A serine on a helix of the target, prefoldin subunit 5 from Taeniidae, supplied the only target side chain that hydrogen-bonded to the starting design, a 65-residue minibinder. The rest of the site was largely hydrophobic, and the binder's second strand paired with the target's backbone. All structures and outcomes described here are computed predictions, plausible but unverified by measurement.

Target sequence: MSGAESVDIATLPLPQIQEIAKQFEQKIQYINASLQQLRMLQGQFASSRDCLKSFNVENKDKSTLIPLTSTLCVPGKLVNPTRVLVDIGTGYFVEMEVEDANKHFTRRIEFIEKQIEKVAPVLAQKTQEHRAIVSVLEAKAKAFMKAQGVKQAS

Starting binder sequence: GPVRVLVAIPLDGNVFIVFEVEFPDLEEFLRRLRDRVRVARYVRPDGTRYIAYQLPNGTMIVRRE

The two are predicted to dock like this:
Amino acid sequence: MSGAESVDIATLPLPQIQEIAKQFEQKIQYINASLQQLRMLQGQFASSRDCLKSFNVENKDKSTLIPLTSTLCVPGKLVNPTRVLVDIGTGYFVEMEVEDANKHFTRRIEFIEKQIEKVAPVLAQKTQEHRAIVSVLEAKAKAFMKAQGVKQAS
Amino acid sequence: GPVRVLVAIPLDGNVFIVFEVEFPDLEEFLRRLRDRVRVARYVRPDGTRYIAYQLPNGTMIVRRE
Repeated sequence: MSGAESVDIATLPLPQIQEIAKQFEQKIQYINASLQQLRMLQGQFASSRDCLKSFNVENKDKSTLIPLTSTLCVPGKLVNPTRVLVDIGTGYFVEMEVEDANKHFTRRIEFIEKQIEKVAPVLAQKTQEHRAIVSVLEAKAKAFMKAQGVKQAS
Repeated sequence: GPVRVLVAIPLDGNVFIVFEVEFPDLEEFLRRLRDRVRVARYVRPDGTRYIAYQLPNGTMIVRRE
């Protein structure tokens, strides 16, 4: 019953090999979707951290134009040149120093990197196993159809 | 009349910078945008109540309630 068995797949009936291949494909699709989501989220946090690098305190107390709509800008002044407001999830925003925000996003990026490091090798291994299963399935199906085609032609 | 409010401008989807803005007529501005503005309310741990008007471009106008 264990999925890590060393059973020779080539000895199994075609329907069983087909089911195994389908189960691997479904698992691969799920893992791949999860990995893509992790990479996307990691990229979003990296972009947020990069935006913090361009945040410049040299312009404190300067009035700047703030776009509210495509046709309306209003003058505004930066409230605190060293602090930003961060969306920490669950509908909450936290005001923090730029350095603390940097640390926040760094911690999020590192956490996601660890999840990617756990998942990526599993996906690679499952993909290789699936390709081997499909290769066996195709060889068996071809041999079976060849035998059936000779009999049916007669 | 003129009022001062806080305006949070998104740097991206997770980070905002906060400006103080003087609106000549905030009520008229919000009336013009009526259906295009999302309204949310926030309560800080100290009990302070805020109302946020999120504009279509992601900018939030925040004022103490």

Each candidate carried two binder replacements and was compared with the template, the best design up to that point.

## Candidate 1

The p.Phe19Ser, p.Glu20Trp variant was predicted to be detrimental and was discarded. On the second strand, Phe19 had rested against target Thr64, Ile66, Lys77 and Leu78, a patch that serine only grazed. Trp20 kept the backbone bond to target Lys77 and reached Val79, apparently too little compensation.

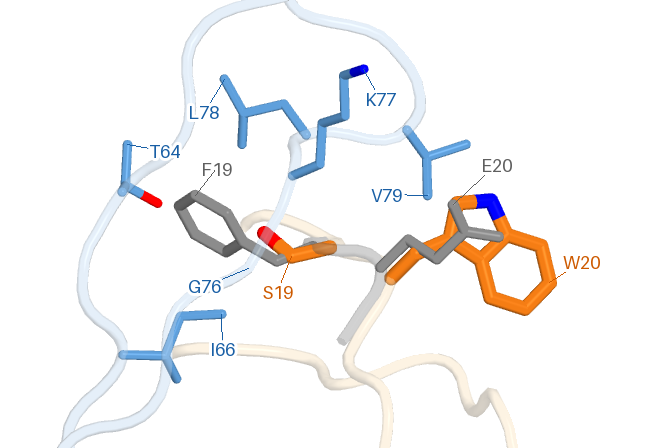
Replacements p.Phe19Ser and p.Glu20Trp near target Ile66, Lys77 and Val79, with old side chains gray, new ones orange and target residues blue. The close-ups each come from a single predicted structure, whose polar contacts are dashed; the discussion ignores those that don't recur across predictions.

## Candidate 2

For binding to the target, p.Asp12Gln with p.Gly13Lys was predicted to be inconsequential, and the template stood. Binder loop residues 12 and 14 lost their hydrogen bonds to target Ser48. Gln12 lay against target Ser47, Ser48 and Cys51, perhaps offsetting that loss, while Lys13 only brushed Gln44.

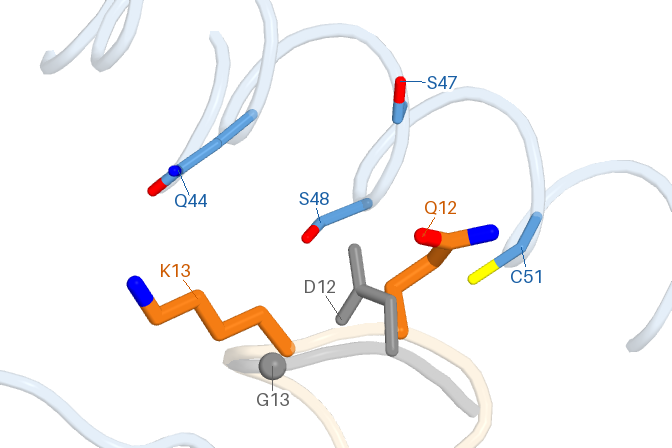
Replacements p.Asp12Gln and p.Gly13Lys near target Gln44, Ser48 and Cys51.

## Candidate 3

The change was p.Val15Phe with p.Phe19Glu; the computed verdict was destabilizing for binding. Phe15 extended valine's contacts to target Ser48, Cys51, Leu52 and Val86, and Glu19 hydrogen-bonded to target Thr64. Crowding at position 15 or a charge beside target Ile66 and Leu78 could have been responsible. Neither replacement was kept.

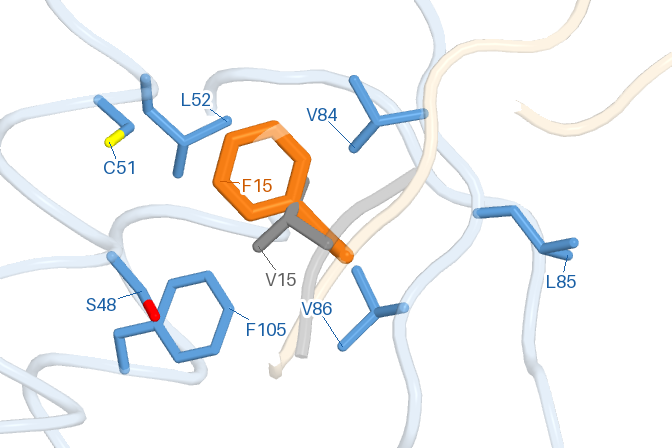
Replacement p.Val15Phe near target Leu52, Val84 and Phe105.

## Candidate 4

The p.Val18Leu, p.Phe19Gln variant was modelled as inconsequential and was not adopted. Gln19 retained much of the ring's packing and hydrogen-bonded to target Thr64 and the Lys77 backbone, while Leu18 added contact with target Glu95. An uncharged polar side chain of sufficient length thus seemed tolerable at position 19, at least alongside Leu18.

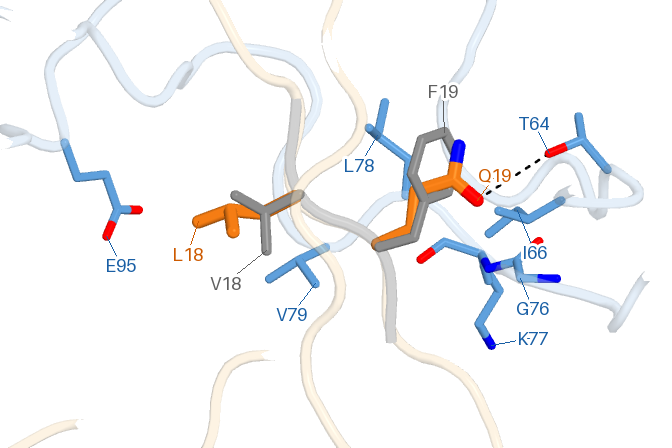
Replacements p.Phe19Gln and p.Val18Leu near target Thr64, Lys77 and Glu95.

## Candidate 5

For binding, p.Ala8Glu with p.Tyr42Met was predicted to be severely harmful, and both were dropped. First-strand Ala8 had lightly touched target Leu85, and third-strand Tyr42 had lacked a consistent partner. The candidate could not be placed reliably on the target, so no new contacts were available to explain the result.

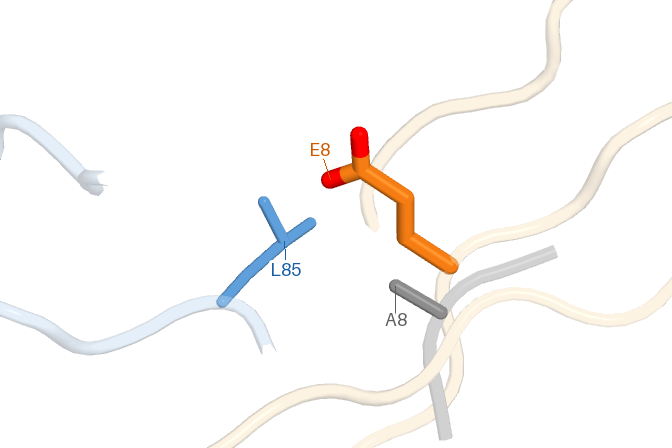
Replacement p.Ala8Glu with target Leu85.

## Candidate 6

The change p.Leu6Ala with p.Phe16Asn was computed to destabilize binding and was rejected. Asn16 preserved the backbone bond to target Leu85 but lost the ring's packing against Leu85 and Phe93, a likely cost. On the first strand, Ala6 also gave up a marginal contact with target Val79.

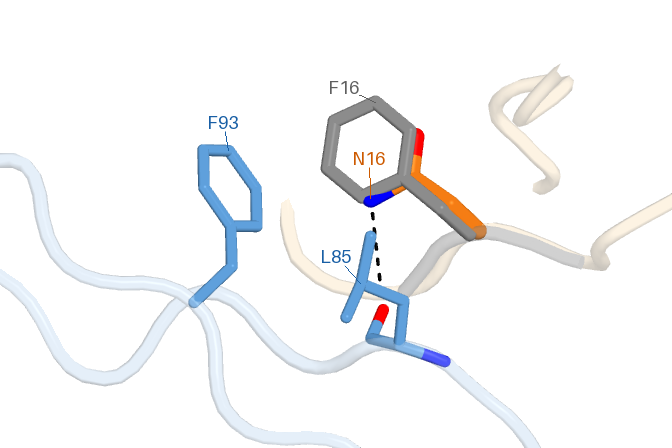
Replacement p.Phe16Asn near target Leu85 and Phe93.

## Candidate 7

For the p.Asp12Glu, p.Tyr42Asn variant, the predicted verdict was detrimental, leaving the template unchanged. The longer Glu12 bonded to target Ser48 through its backbone, whereas aspartate had used its side chain. Position 42 had no stable target contact before or after, so any cost there may have arisen within the binder.

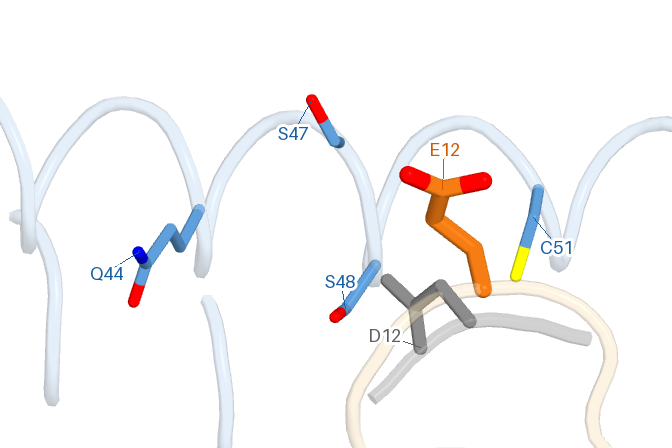
Replacement p.Asp12Glu near target Ser47, Ser48 and Cys51.

## Candidate 8

For binding, p.Phe29Leu with p.Thr59Ile was expected to be inconsequential, and neither was retained. On the binder's helix, leucine surrendered most of the ring's contact with target Leu68, Thr69 and Leu72. Fifth-strand Ile59 settled against target Leu68, possibly making up the difference.

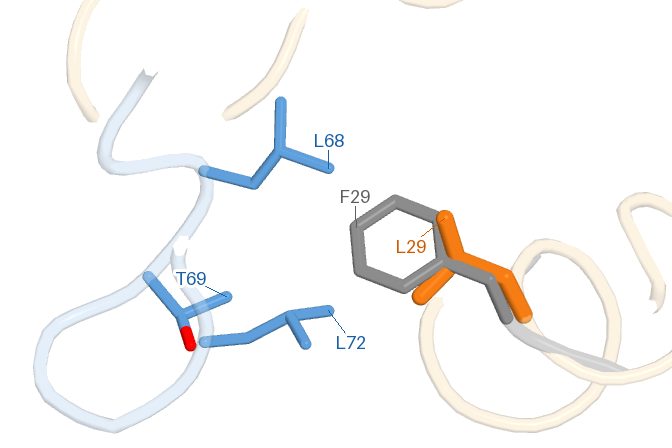
Replacement p.Phe29Leu near target Leu68, Thr69 and Leu72.

## Candidate 9

The change was p.Ile17Thr with p.Val18Ile; the modelled verdict was neutral for binding. On the second strand, Thr17 still met target Phe55, and Ile18 kept the backbone bond to target Val79 while reaching Glu95. Binder Tyr42 gained contact with target Leu85. These additions brought no net advantage, and the template remained.

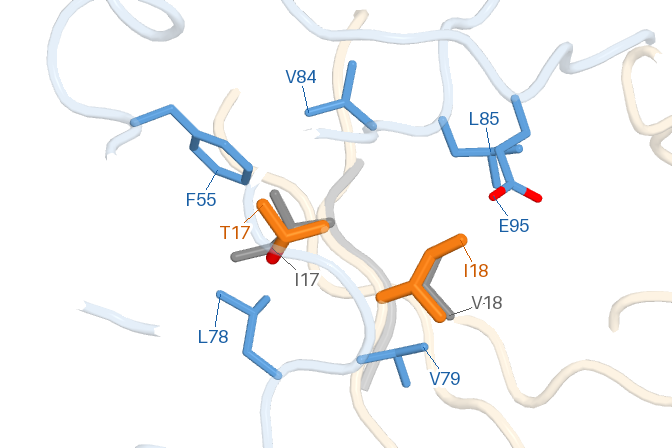
Replacements p.Val18Ile and p.Ile17Thr near target Phe55, Val79 and Glu95.

## Candidate 10

The p.Ile17Gln, p.Val18Ile variant was predicted to be beneficial and became the template. Gln17 touched target Leu78 as well as Phe55, while Ile18 exchanged its contacts with target Val79 for packing against Val84, Leu85 and Glu95. Only position 17 differed from candidate 9, so glutamine outperformed threonine here, probably through its longer reach.

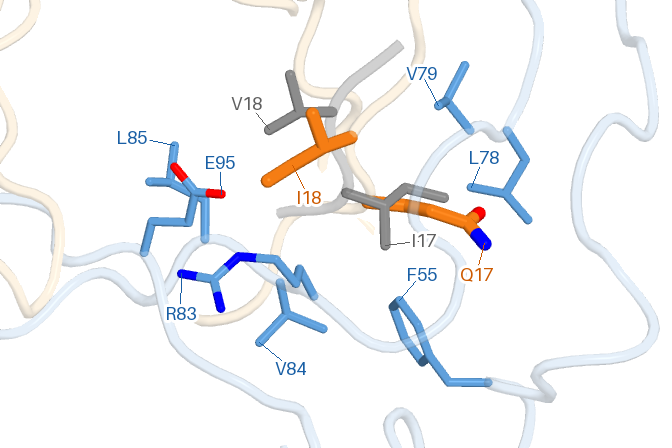
Replacements p.Val18Ile and p.Ile17Gln near target Phe55, Leu78 and Leu85.

## Candidate 11

For binding, p.Val15Tyr with p.Thr59Phe was computed to be very harmful and was set aside. Tyr15 made wider contact than valine and bonded to the backbone of target Ser48, but binder Asp12 and Asn14 lost their bonds to that serine, suggesting that the ring disturbed the loop. Phe59 pressed against target Ile66 and Pro67, and its contribution could not be separated.

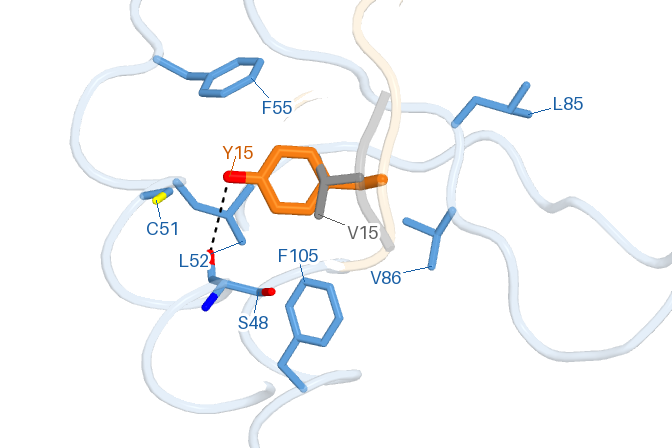
Replacement p.Val15Tyr near target Ser48, Leu52 and Phe105.

## Candidate 12

The change p.Ile18Arg with p.Leu55Phe was predicted to destabilize binding and was not kept. Arg18 formed a salt bridge with target Glu95 but approached target Arg83, where repulsion may have cancelled the benefit. On the fourth strand, the binder's new Phe55 reached target Thr69, while binder Leu33 lost that contact.

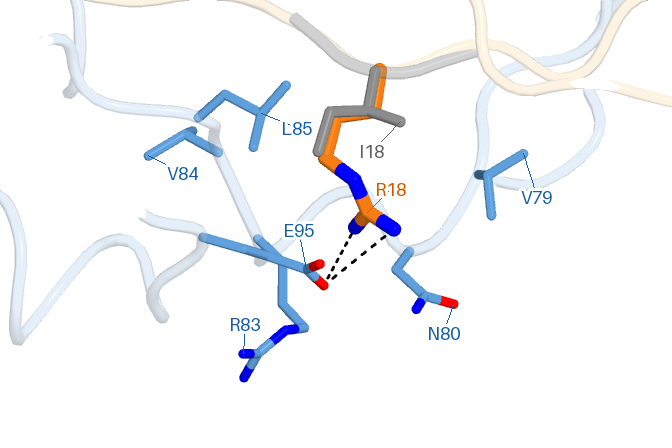
Replacement p.Ile18Arg near target Arg83 and Glu95.

## Candidate 13

The p.Asp12Thr, p.Val21Ser variant was modelled as beneficial and was carried forward. Thr12 kept one of aspartate's two hydrogen bonds to target Ser48, and the packing against Cys51, without a charge. Ser21 traded contact with target Val74 for a hydrogen bond to the Pro75 backbone. Either replacement could have supplied the gain.

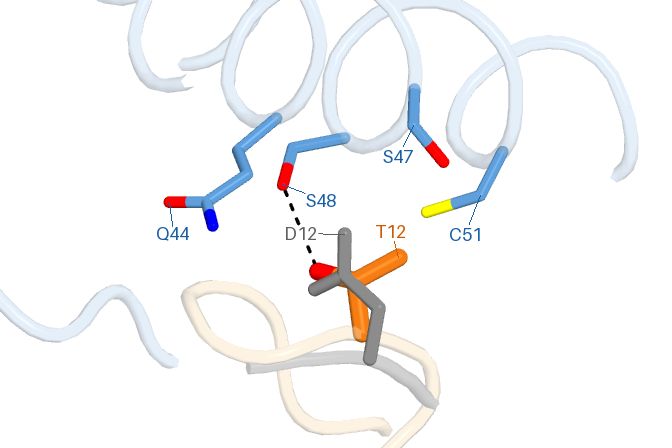
Replacement p.Asp12Thr near target Ser48 and Cys51.

## Candidate 14

For binding, p.Ala8Val with p.Thr12Ser was predicted to be strongly harmful, so the template stood. Ser12 still bonded to target Ser48, but both it and binder Leu11 lost contact with Cys51, perhaps for want of threonine's methyl group. Val8 leaned on target Leu85 and may have displaced binder Tyr42, which no longer packed there.

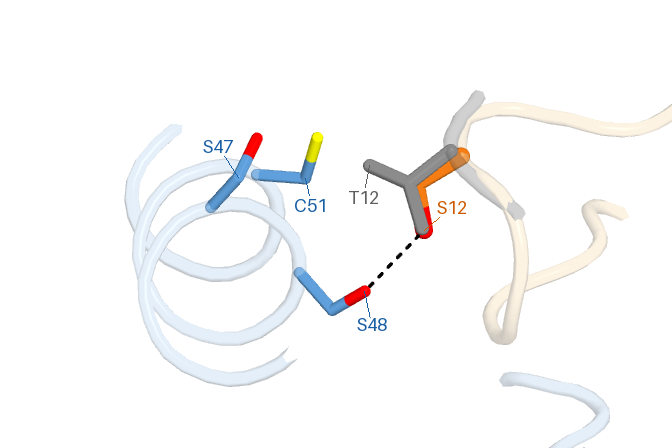
Replacement p.Thr12Ser near target Ser48 and Cys51.

## Candidate 15

The change was p.Leu33His with p.Met60Ile; the computed verdict was stabilizing for binding, and both entered the template. Helical His33 only skimmed target Thr69, and fifth-strand Ile60 met target Phe93 as methionine had. These contacts explained little, although a new hydrogen bond and packing between binder Arg49 and target Tyr92 may have helped.

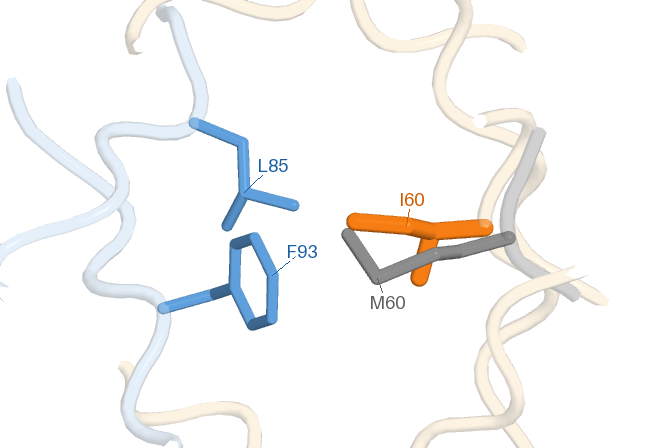
Replacement p.Met60Ile near target Leu85 and Phe93.

## Candidate 16

The p.Val43Met, p.Asn57Trp variant was predicted to be detrimental and was dropped. Third-strand Val43 had made backbone bonds to target Phe93 and Glu95 and nestled against Tyr92 and Val94. Methionine lost all of these, perhaps because it favors a strand less than valine does. In a binder loop, Trp57 forfeited the bond to the backbone of target Pro67.

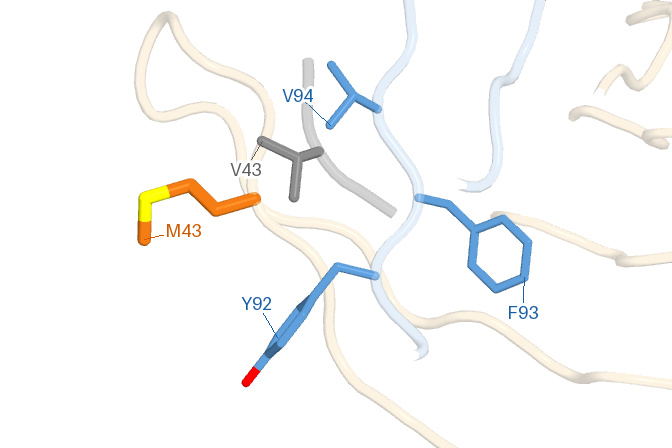
Replacement p.Val43Met near target Tyr92, Phe93 and Val94.

## Candidate 17

For binding, p.Thr12Gln with p.Arg44Tyr was modelled as harmful and was rejected. Gln12 lost the hydrogen bond to target Ser48. Tyr44 replaced a salt bridge to target Glu95 with a hydrogen bond, and binder Val43 lost its backbone bond to the same glutamate. Either region could have accounted for the decline.

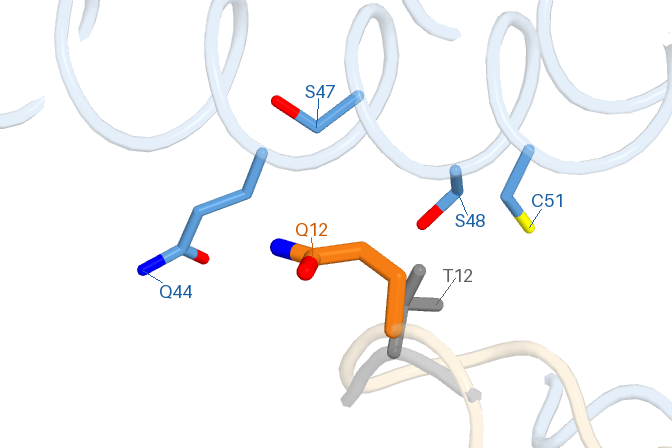
Replacement p.Thr12Gln near target Ser47, Ser48 and Cys51.

## Candidate 18

The change p.Pro45Tyr with p.Ile60Phe was expected to destabilize binding and was not adopted. The new rings kept their predecessors' target partners, Glu95 and Phe93 respectively. However, binder Val43 and Arg49 both lost contact with target Tyr92, suggesting that the added bulk shifted this edge of the interface.

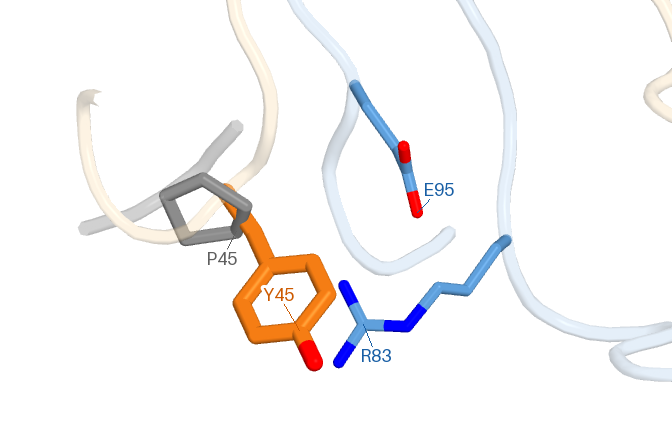
Replacement p.Pro45Tyr near target Arg83 and Glu95.

## Candidate 19

For the p.Gln17His, p.Phe29Glu variant, the predicted verdict was detrimental, and it was discarded. His17 retained contact with target Phe55 and Leu78. Glu29 kept target Leu68 but lost Thr69 and Leu72, and a carboxylate probably suited these leucines poorly, although its effect was not isolated.

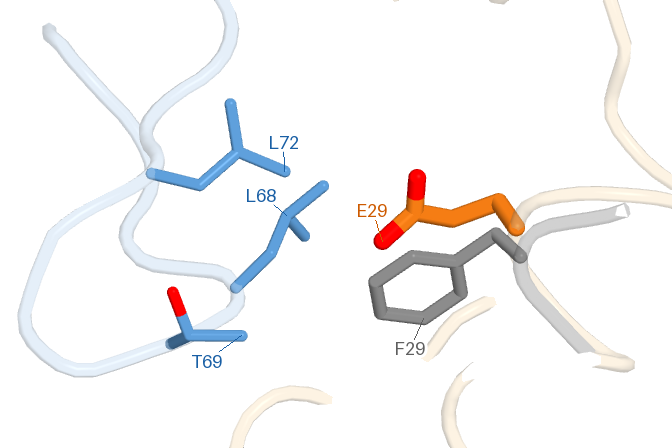
Replacement p.Phe29Glu near target Leu68, Thr69 and Leu72.

## Final design and target preferences

Candidate 15 was the best design, with a confidently modelled interface and a large predicted improvement over the start. It carried p.Asp12Thr, p.Ile17Gln, p.Val18Ile, p.Val21Ser, p.Leu33His and p.Met60Ile.

Final binder sequence: GPVRVLVAIPLTGNVFQIFESEFPDLEEFLRRHRDRVRVARYVRPDGTRYIAYQLPNGTIIVRRE

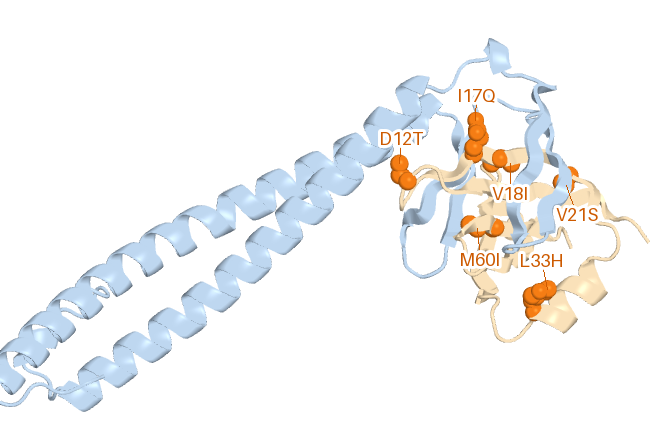
The final complex, with the target pale blue, the binder pale orange and side chains that differ from the start as orange spheres.

The predictions favored backbone pairing along two binder segments. Asn14, Phe16 and Glu20 bonded to target Asp87, Leu85 and Lys77, while Arg41 and Val43 paired with target Gly91, Phe93 and Glu95. Around them, the preferred binder side chains were phenylalanine at 16, 19 and 29, valine at 15 and 43, and isoleucine at 18 and 60, although Gln19 and Leu29 were tolerated in their pairs. The favored polar residues were Thr12 at target Ser48, Gln17 across target Phe55 and Leu78, Ser21 at target Pro75, Arg44 at target Glu95 and Arg49 at target Tyr92.

Because replacements came in pairs, individual liabilities remained inferences. The predictions disfavored binders with a residue larger than alanine at 8, a ring at 15, 45 or 60, asparagine at 16, serine at 12 or 19, methionine at 43, arginine at 18 beside target Arg83, or glutamate at 19 or 29 against the target's hydrophobic patches.